Student: This site on a VOC domain-containing protein mixes aromatic and aliphatic side chains with charges and polar loops. How does an antibody cover the greasy parts without stranding polar groups away from water?

The target is: MLKLKRIDNMDIVTRDVGRLVDFYHGILGLDFFLPYAPGQSWAAIDLGNLTLYVLKTELGQPAPRRAATGAQNPPGLDSIAFEVEDLDEAMAALEGKVEWVAAQIGTWRHASGTHYRFRAFYDPDGNKLFVTEPHKVPVA

The starting Fv, numbered sequentially along each chain, is: VH: QVQLQESGPELVKPGASVKISCKASGYTFIHNLMSWVKQSNGKSLEWIGIILENYGLTNYNQKFKGKATLTVDQASSTAYMQLNSLTSEDSAVYYCVRYTGVPRFADYWGQGTTLTVSS VL: DIVLTQSPSSIYASLGERVTLTCKASQDLGKRVNWFQQKPGKSPKTLIYRSSNLADGVPSRFSGGGSGQDYSLTISSLEFEDIGIYYCLQYNKNPMTFGGGTRLEIK

Structure prediction before any mutation:
Amino acid sequence: MLKLKRIDNMDIVTRDVGRLVDFYHGILGLDFFLPYAPGQSWAAIDLGNLTLYVLKTELGQPAPRRAATGAQNPPGLDSIAFEVEDLDEAMAALEGKVEWVAAQIGTWRHASGTHYRFRAFYDPDGNKLFVTEPHKVPVA
Amino acid sequence: QVQLQESGPELVKPGASVKISCKASGYTFIHNLMSWVKQSNGKSLEWIGIILENYGLTNYNQKFKGKATLTVDQASSTAYMQLNSLTSEDSAVYYCVRYTGVPRFADYWGQGTTLTVSS
Amino acid sequence: DIVLTQSPSSIYASLGERVTLTCKASQDLGKRVNWFQQKPGKSPKTLIYRSSNLADGVPSRFSGGGSGQDYSLTISSLEFEDIGIYYCLQYNKNPMTFGGGTRLEIK
């Protein structure tokens, strides 16, 4: 029986490693898994539960920026979502530092009353990222 | 289990170049990181550089830029370090070291390659 | 470059004794410190990674700790097989750097 335990790592391929490092490390505050020096053609960023590799490519055309609505995007992985403790604090920390996908925050709601708020923004290559608050559940 | 086998000892003259090999066996990893370390006088340890083998992407200690060149042969799972313009100060034991990813950061060391540069 | 100062440079201790080695950095390392043991004629072996995590197959008498600029390795009860040189390594900032080593001997 196949038993998947966890995601071990993720790769982002880019033409500008330094720019992505400045974003993921400098703006999002993620620590390095291995030391990084300016001009290095790769980086390893520690997400705690997996490693994010940022890898230089010399080839390829940029992928289209991911649209807000997933149904308007070509097939493929669409986004990465980061859970935060407090969405309002996270948005205040990111204000003026990121390009938001939409002006409005989103809310996901389930018939059970479970809900949470989220907001999407872009990394410098146009990949779609979210900050999400923890799921809020009704009191029994 | 990772095993690292380095090439045998080298005795060379000043001004020559040498290429030390490190063959990895015992498992496959998605991102194979190979580092190289110099040990001088049986004690002093210095980091030389690192290669992300699947991509051939390198990073060097500035002290060793121009001295050392790291490469990999994907077909044989063998990493190489070439040392150029050898002097007596390059006489040392050279180790390859493999790092693994999160959540565990573990090192596997080769047995060492003794390089003697003799006039 | 980040300088790691290990002390003492040599330890002479009795079997069963508790031994503590220190590694002091010139700047904050964020716990990105490994400890290695090198027995005579052998390659280094990792004992502790990321300041306090015991590497696989390392006896539980070894432990590590510290934060910021100050890190330590402790052997709770010294055994004959523990003779060798112990090094710390920082990987917080490029280039990675090693301490000068602490030689451990049995009296």
């Amino acid at each position: 029986m196949l038993k998947l335990k966890r995601i071990d790592n993720m790769d982002i391929v880019t033409r500008d490693v330094g720019r992505l490092v400045d974003f993921y490390h400098g703006i999002l505050g993620l620590d390095f898994f291995l030391p990084y020096a300016p001009g290095q053609s790769w980086a390893a960023i520690d997400l705690g539960n997996l490693t994010l590799y940022v890898l230089k490519t010399e080839l390829g055309q940029p992928a289209p920026r991911r649209a807000a609505t997933g149904a308007q995007n070509p097939p493929g992985l669409d986004s990465i979502a980061f859970e935060v403790e407090d969405l309002d604090e996270a948005m205040a920390a990111l204000e003026g530092k990121v390009e938001w996908v939409a002006a409005q925050i989103g809310t996901w709601r389930h018939a059970s009353g479970t809900h949470y708020r989220f907001r999407a923004f872009y990394d410098p290559d146009g990949n779609k990222l979210f900050v999400t608050e923890p799921h809020k559940v009704p009191v029994a | 289990q990772v095993q690292l086998q380095e090439s045998g000892p080298e005795l060379v003259k000043p001004g020559a170049s040498v290429k030390i090999s490190c063959k990895a066996s015992g498992y496959t990893f998605i991102h194979n990181l190979m580092s190289w370390v110099k040990q001088s006088n049986g004690k002093s340890l210095e980091w030389i550089g690192i290669i992300l083998e699947n991509y051939g992407l390198t990073n060097y200690n500035q002290k060793f830029k121009g001295k050392a060149t790291l490469t990999v042969d994907q077909a044989s799972s063998t990493a190489y370090m070439q040392l150029n313009s050898l002097t007596s100060e390059d006489s040392a034991v050279y180790y390859c070291v493999r790092y693994t990813g999160v959540p565990r950061f573990a090192d596997y060391w080769g047995q060492g390659t003794t390089l003697t540069v003799s006039s | 470059d980040i300088v790691l100062t290990q002390s003492p440079s040599s330890i002479y201790a009795s079997l069963g004794e508790r031994v503590t080695l220190t590694c002091k950095a010139s700047q904050d390392l964020g716990k990105r410190v490994n400890w290695f043991q090198q027995k005579p004629g052998k390659s280094p072996k990792t004992l502790i990674y990321r300041s306090s995590n015991l590497a696989d197959g390392v006896p539980s008498r070894f432990s590590g700790g510290g934060s910021g600029q100050d890190y330590s390795l402790t052997i709770s009860s010294l055994e004959f097989e523990d003779i060798g040189i112990y090094y710390c390594l920082q990987y917080n900032k490029n280039p990675m750097t090693f301490g000068g080593g602490t030689r451990l001997e049995i009296k």

Tutor: Every structure and outcome here is a computed prediction, unchecked by experiment. Each candidate is compared with the template, the best design so far. The starting template has no reliable pose.

Student: Is heavy L57I+P103V+F105I with light N94L an upgrade?

Tutor: No, it's a predicted downgrade. These hydrophobic replacements in three loops leave the pose uncertain, so contacts can't explain why.

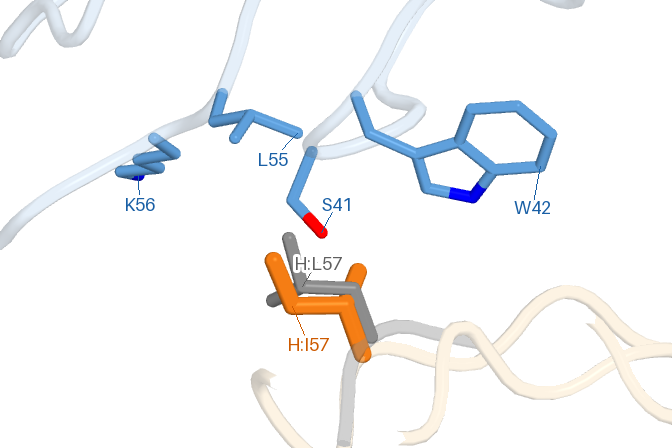
Heavy L57I near target Trp42 and Leu55, with the old side chain gray, the new orange and target residues blue. Throughout, dashed lines are the polar contacts of just the one model drawn; only those that persist from model to model count as bonds in the text.

Student: Should I prioritize heavy H31M+I50R+N59V with light N94H?

Tutor: No, predicted binding falls. There is again no dependable interface to interpret.

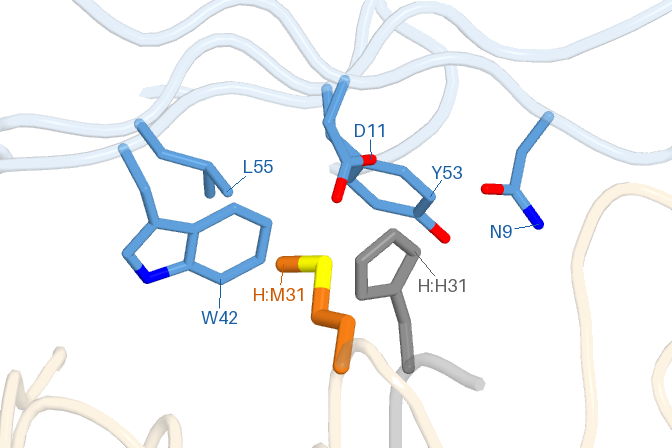
Heavy H31M near target Asn9, Asp11 and Tyr53.

Student: Is heavy F29N+L33W+Y55R with light N92L the better binder?

Tutor: No, it's predicted worse. Redistributing aromatic rings doesn't settle the placement.

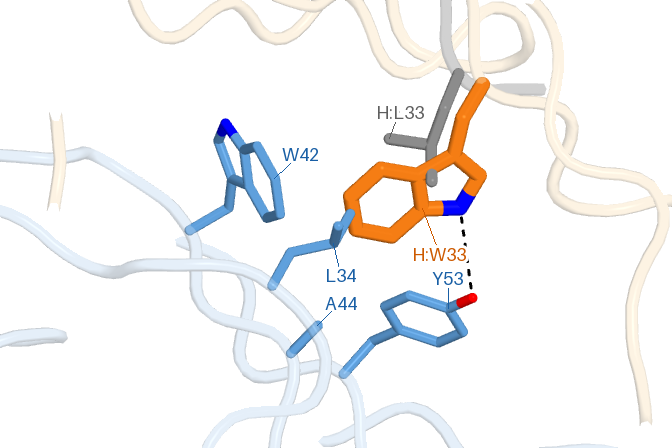
Heavy L33W near target Leu34 and Trp42.

Student: Does heavy T100I+V102R with light R32Y outperform the template?

Tutor: No, it underperforms in the predictions, still without a trustworthy pose.

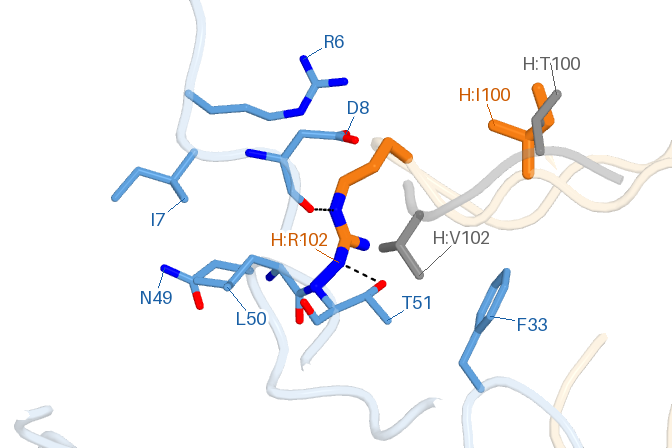
Heavy T100I+V102R near target Arg6, Phe33 and Leu50.

Student: Would heavy H31K+T58A+V102R compromise the hold?

Tutor: Unlikely; the predicted hold tightens greatly, making this the template. A defined pose appears. In CDR-H1, heavy Lys31 forms a salt bridge with target Asp11 and a hydrogen bond to Asn9, as suits a flexible cation. In CDR-H2, the backbone of heavy Ala58 hydrogen-bonds to target Ser41. In CDR-H3, heavy Arg102 lies near target Arg6, a potentially repulsive pairing. No mutation can be credited alone.

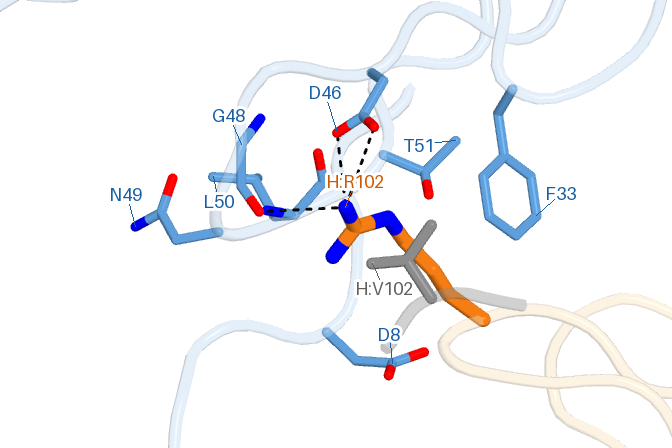
Heavy V102R near target Phe33, Asp46 and Leu50.

Student: Is binding worse or better with heavy L57H+A58I+N59K+R102M?

Tutor: Far worse, as modelled, and the pose becomes uncertain. In the template, heavy Leu57, Ala58 and Asn59 make hydrogen bonds along target Ser41 and Trp42. Replacing all three may upset that alignment.

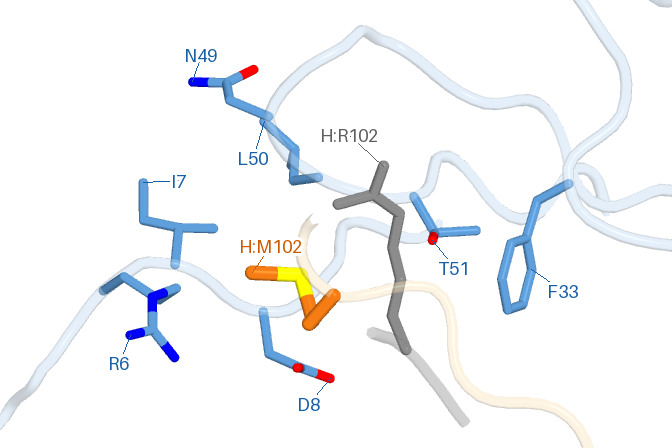
Heavy R102M near target Arg6 and Phe33.

Student: Is heavy I50T+Y55I+L57I+N59G an upgrade?

Tutor: No, it's a large predicted downgrade, with no reliable placement. The template's heavy Ile50 rests against target Trp42, and heavy Tyr55 hydrogen-bonds to target Asp11. Threonine offers less greasy surface, isoleucine lacks tyrosine's hydroxyl, and glycine lacks asparagine's amide; any of these could matter.

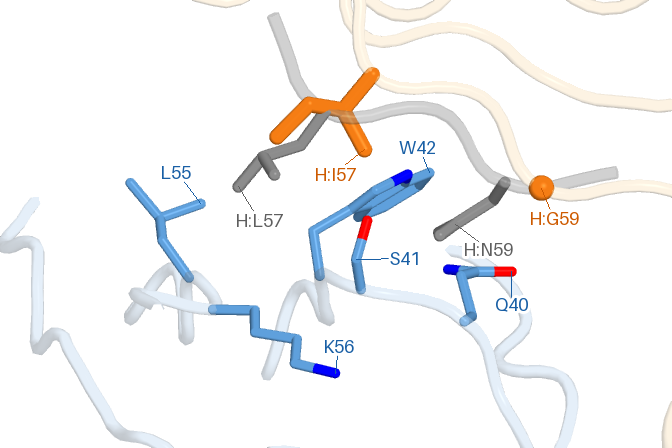
Heavy L57I+N59G near target Gln40, Ser41 and Trp42.

Student: Should I prioritize heavy N59M?

Tutor: No, expected binding falls. Methionine still lies against target Gln40 and Trp42, but loses asparagine's hydrogen bonds to Ser41 and to the backbone of Ser41 and Trp42. Heavy Tyr55 also loses its packing against target Asp11. This lone mutation suggests that packing can't replace the amide's bonds.

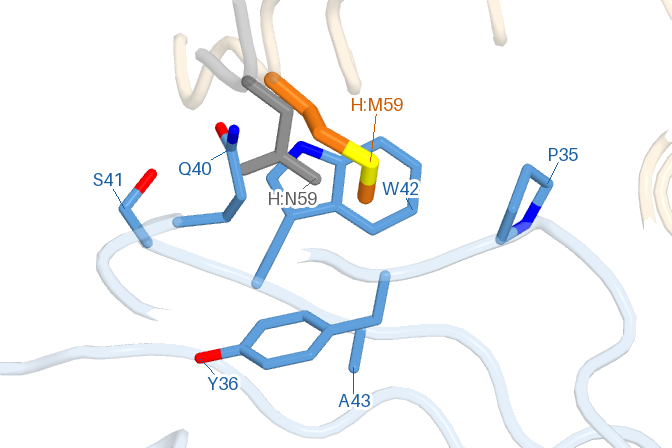
Heavy N59M near target Gln40, Ser41 and Trp42.

Student: Is heavy A58Y+R102Y+R104G with light N94V predicted to bind better?

Tutor: No, it's predicted far worse. In the template, light Asn94 in CDR-L3 meets target Pro35, Tyr36 and Ala37, while heavy Arg104 grazes target Phe33. Tyrosine might disturb the backbone bond at heavy 58, but the new pose is too uncertain to assign blame.

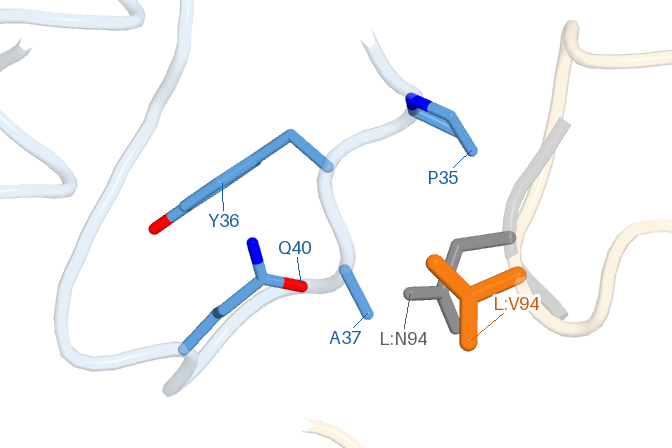
Light N94V near target Pro35, Tyr36 and Ala37.

Student: Does heavy L33V+Y99W+R104A with light N94E outperform the template?

Tutor: No, predicted performance is on par, so the template stays. Heavy Val33 keeps contact with target Trp42 and, like heavy Trp99, newly reaches target Leu34. Heavy Ala104 settles against target Phe33. Light Glu94 trades target Tyr36 for packing and a hydrogen bond with Gln40. Extra contacts needn't bring a net gain.

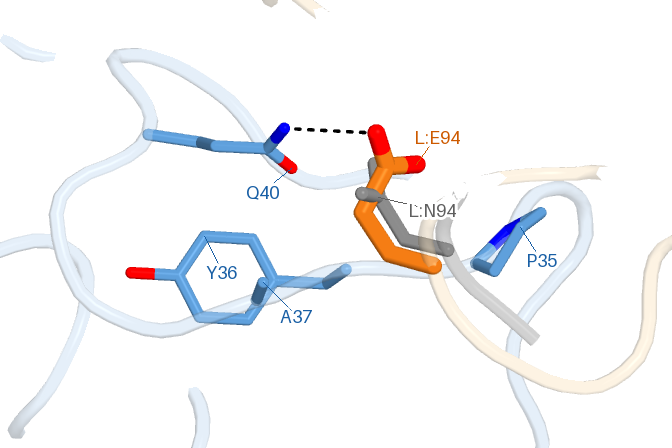
Light N94E near target Pro35 and Gln40.

Student: Would heavy G101I compromise the hold?

Tutor: Unlikely; the modelled hold tightens, and this becomes the template. Glycine only brushes target Phe33, whereas isoleucine nestles against Phe33 and Leu34, probably shielding their hydrophobic surfaces from water.

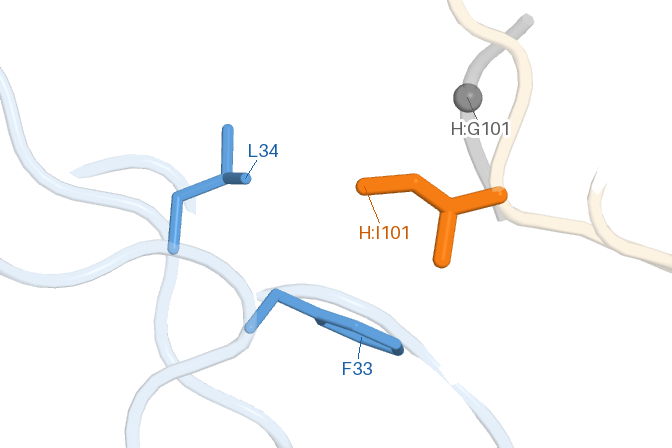
Heavy G101I near target Phe33 and Leu34.

Student: Is binding worse or better with heavy N54S+I101G+R102V and light N94E?

Tutor: Worse, by prediction. Glycine surrenders the packing just gained. In this template, heavy Arg102 lies against target Phe33 and Leu50, pairs with Asp46, and hydrogen-bonds to Thr51 and nearby backbone; valine keeps none of that. These losses are the likely cause, since heavy 54 has no lasting contact either way and light 94 keeps its partners.

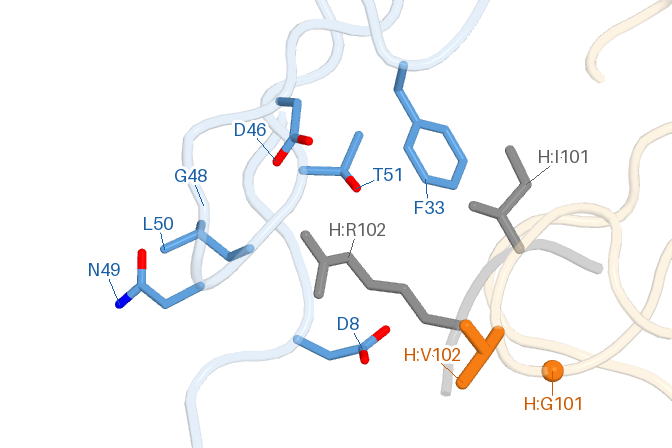
Heavy I101G+R102V near target Phe33, Asp46 and Leu50.

Student: Is heavy L57V+N59F+I101N+R102K an upgrade?

Tutor: No, it's a steep predicted downgrade, without a dependable pose. Phenylalanine can't make heavy Asn59's side-chain hydrogen bonds, and polar asparagine replaces heavy Ile101 at a greasy patch. Both plausibly hurt, though neither is isolated.

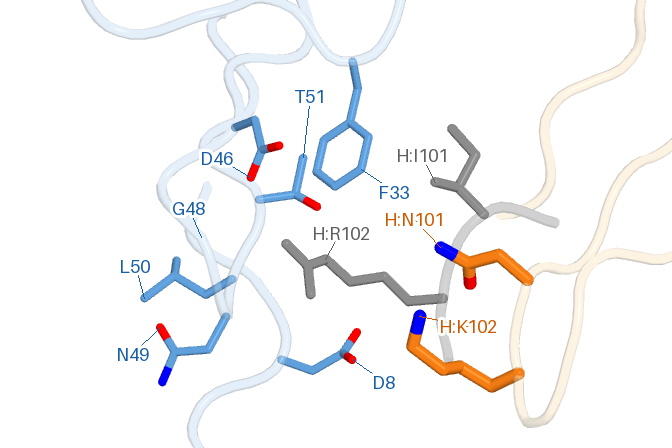
Heavy I101N+R102K laid onto the template's pose, near target Phe33 and Asp46.

Student: Should I prioritize heavy Y99W+F105I+A106I with light N94S?

Tutor: Yes, predicted binding rises, and all four mutations enter the template. Heavy Trp99 reaches target Leu34 and heavy Ile105 reaches target Phe33, where their predecessors make no lasting contact; heavy Ile106 still makes none. Light Ser94 loses target Tyr36 but keeps the hydrogen bond to Gln40.

Elsewhere, heavy Ile101 gains target Tyr53, light Tyr91 gains target Leu34, and heavy Arg102 exchanges hydrogen bonds with target Gly48 and Thr51 for one to Asn49's backbone. Fuller hydrophobic coverage may explain the gain, but heavy Y99W also appears in the earlier neutral candidate, so I can't single it out.

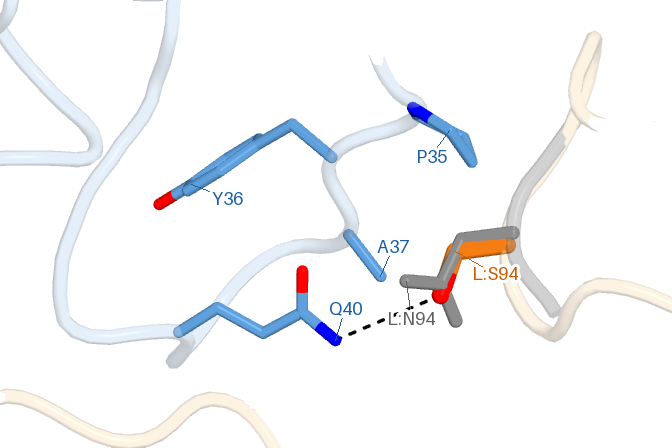
Light N94S near target Pro35, Ala37 and Gln40.

Student: Is heavy I50F+N59F+R102Y the better binder?

Tutor: No, it's predicted far worse. Every ring finds contacts: heavy Phe50 and Phe59 both meet target Gln40, and heavy Tyr102 meets target Arg6, Phe33 and Asn49. But the hydrogen bonds of heavy Asn59 and Arg102 vanish, as do the backbone bonds from heavy Leu57, Ala58 and Tyr60 to target Trp42, Ser41 and Gln40. Added bulk probably pries those backbones apart.

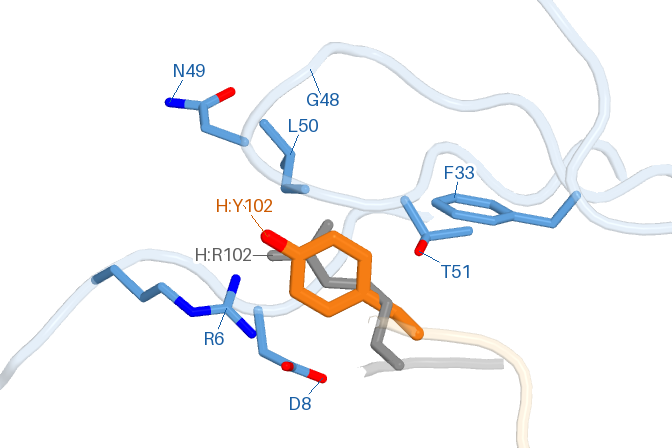
Heavy R102Y near target Arg6, Phe33 and Asn49.

Student: Does heavy N59W with light Y91L+S94W outperform the template?

Tutor: No, it's expected to underperform badly. Heavy Trp59 touches target Gln40 without asparagine's hydrogen bonds, and light Leu91 only skims target Leu34 and Pro35, which tyrosine covers. Target Trp42 loses heavy Ile50's packing and heavy Leu57's backbone bond. Light Trp94 adds contacts with target Leu34 and Trp42, and light Arg50 gains a salt bridge to target Asp46, but these apparently don't compensate.

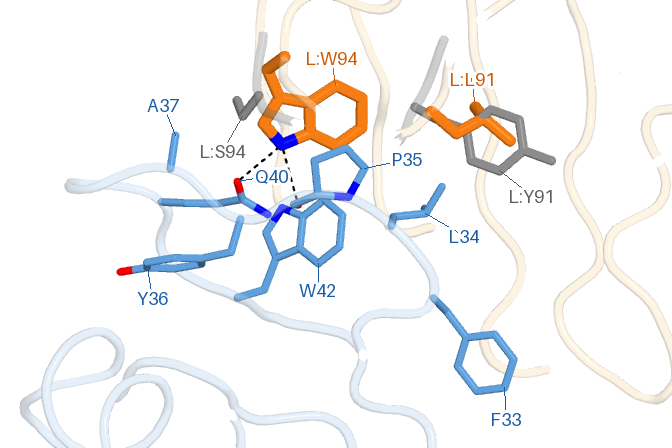
Light Y91L+S94W near target Leu34, Pro35 and Trp42.

Student: Which design is best overall?

Tutor: The one carrying heavy H31K+T58A+Y99W+G101I+V102R+F105I+A106I and light N94S. It has a confidently modelled interface and is predicted to bind far better than the start.

Its sequence is: VH: QVQLQESGPELVKPGASVKISCKASGYTFIKNLMSWVKQSNGKSLEWIGIILENYGLANYNQKFKGKATLTVDQASSTAYMQLNSLTSEDSAVYYCVRWTIRPRIIDYWGQGTTLTVSS VL: DIVLTQSPSSIYASLGERVTLTCKASQDLGKRVNWFQQKPGKSPKTLIYRSSNLADGVPSRFSGGGSGQDYSLTISSLEFEDIGIYYCLQYNKSPMTFGGGTRLEIK

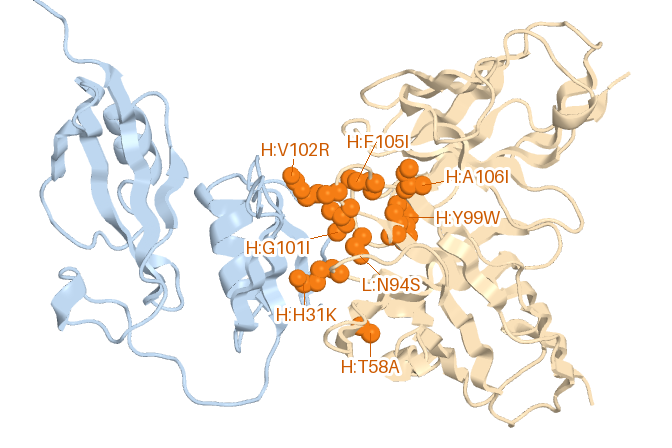
The final complex, target pale blue and binder pale orange, with side chains that differ from the start as orange spheres.

Student: What does this target want from a binder?

Tutor: The predictions favor heavy 57 through 60 hydrogen-bonded along target Gln40, Ser41 and Trp42, with asparagine's compact amide at heavy 59. Aliphatic side chains at heavy 33, 50, 52 and 57 surround target Trp42.

They also favor hydrophobic cover for target Phe33 and Leu34, most clearly from heavy Ile101, joined by heavy Trp99 and Ile105 and light Tyr91. The polar partners, none varied alone, include heavy Lys31 and Tyr55 for target Asp11, heavy Arg102 for target Asn49's backbone, light Arg32 for target Asp31, and light Ser94 for target Gln40.

The predictions argue against glycine at heavy 101, bulky replacements for heavy Asn59, and extra packing bought at the expense of CDR-H2's hydrogen bonds.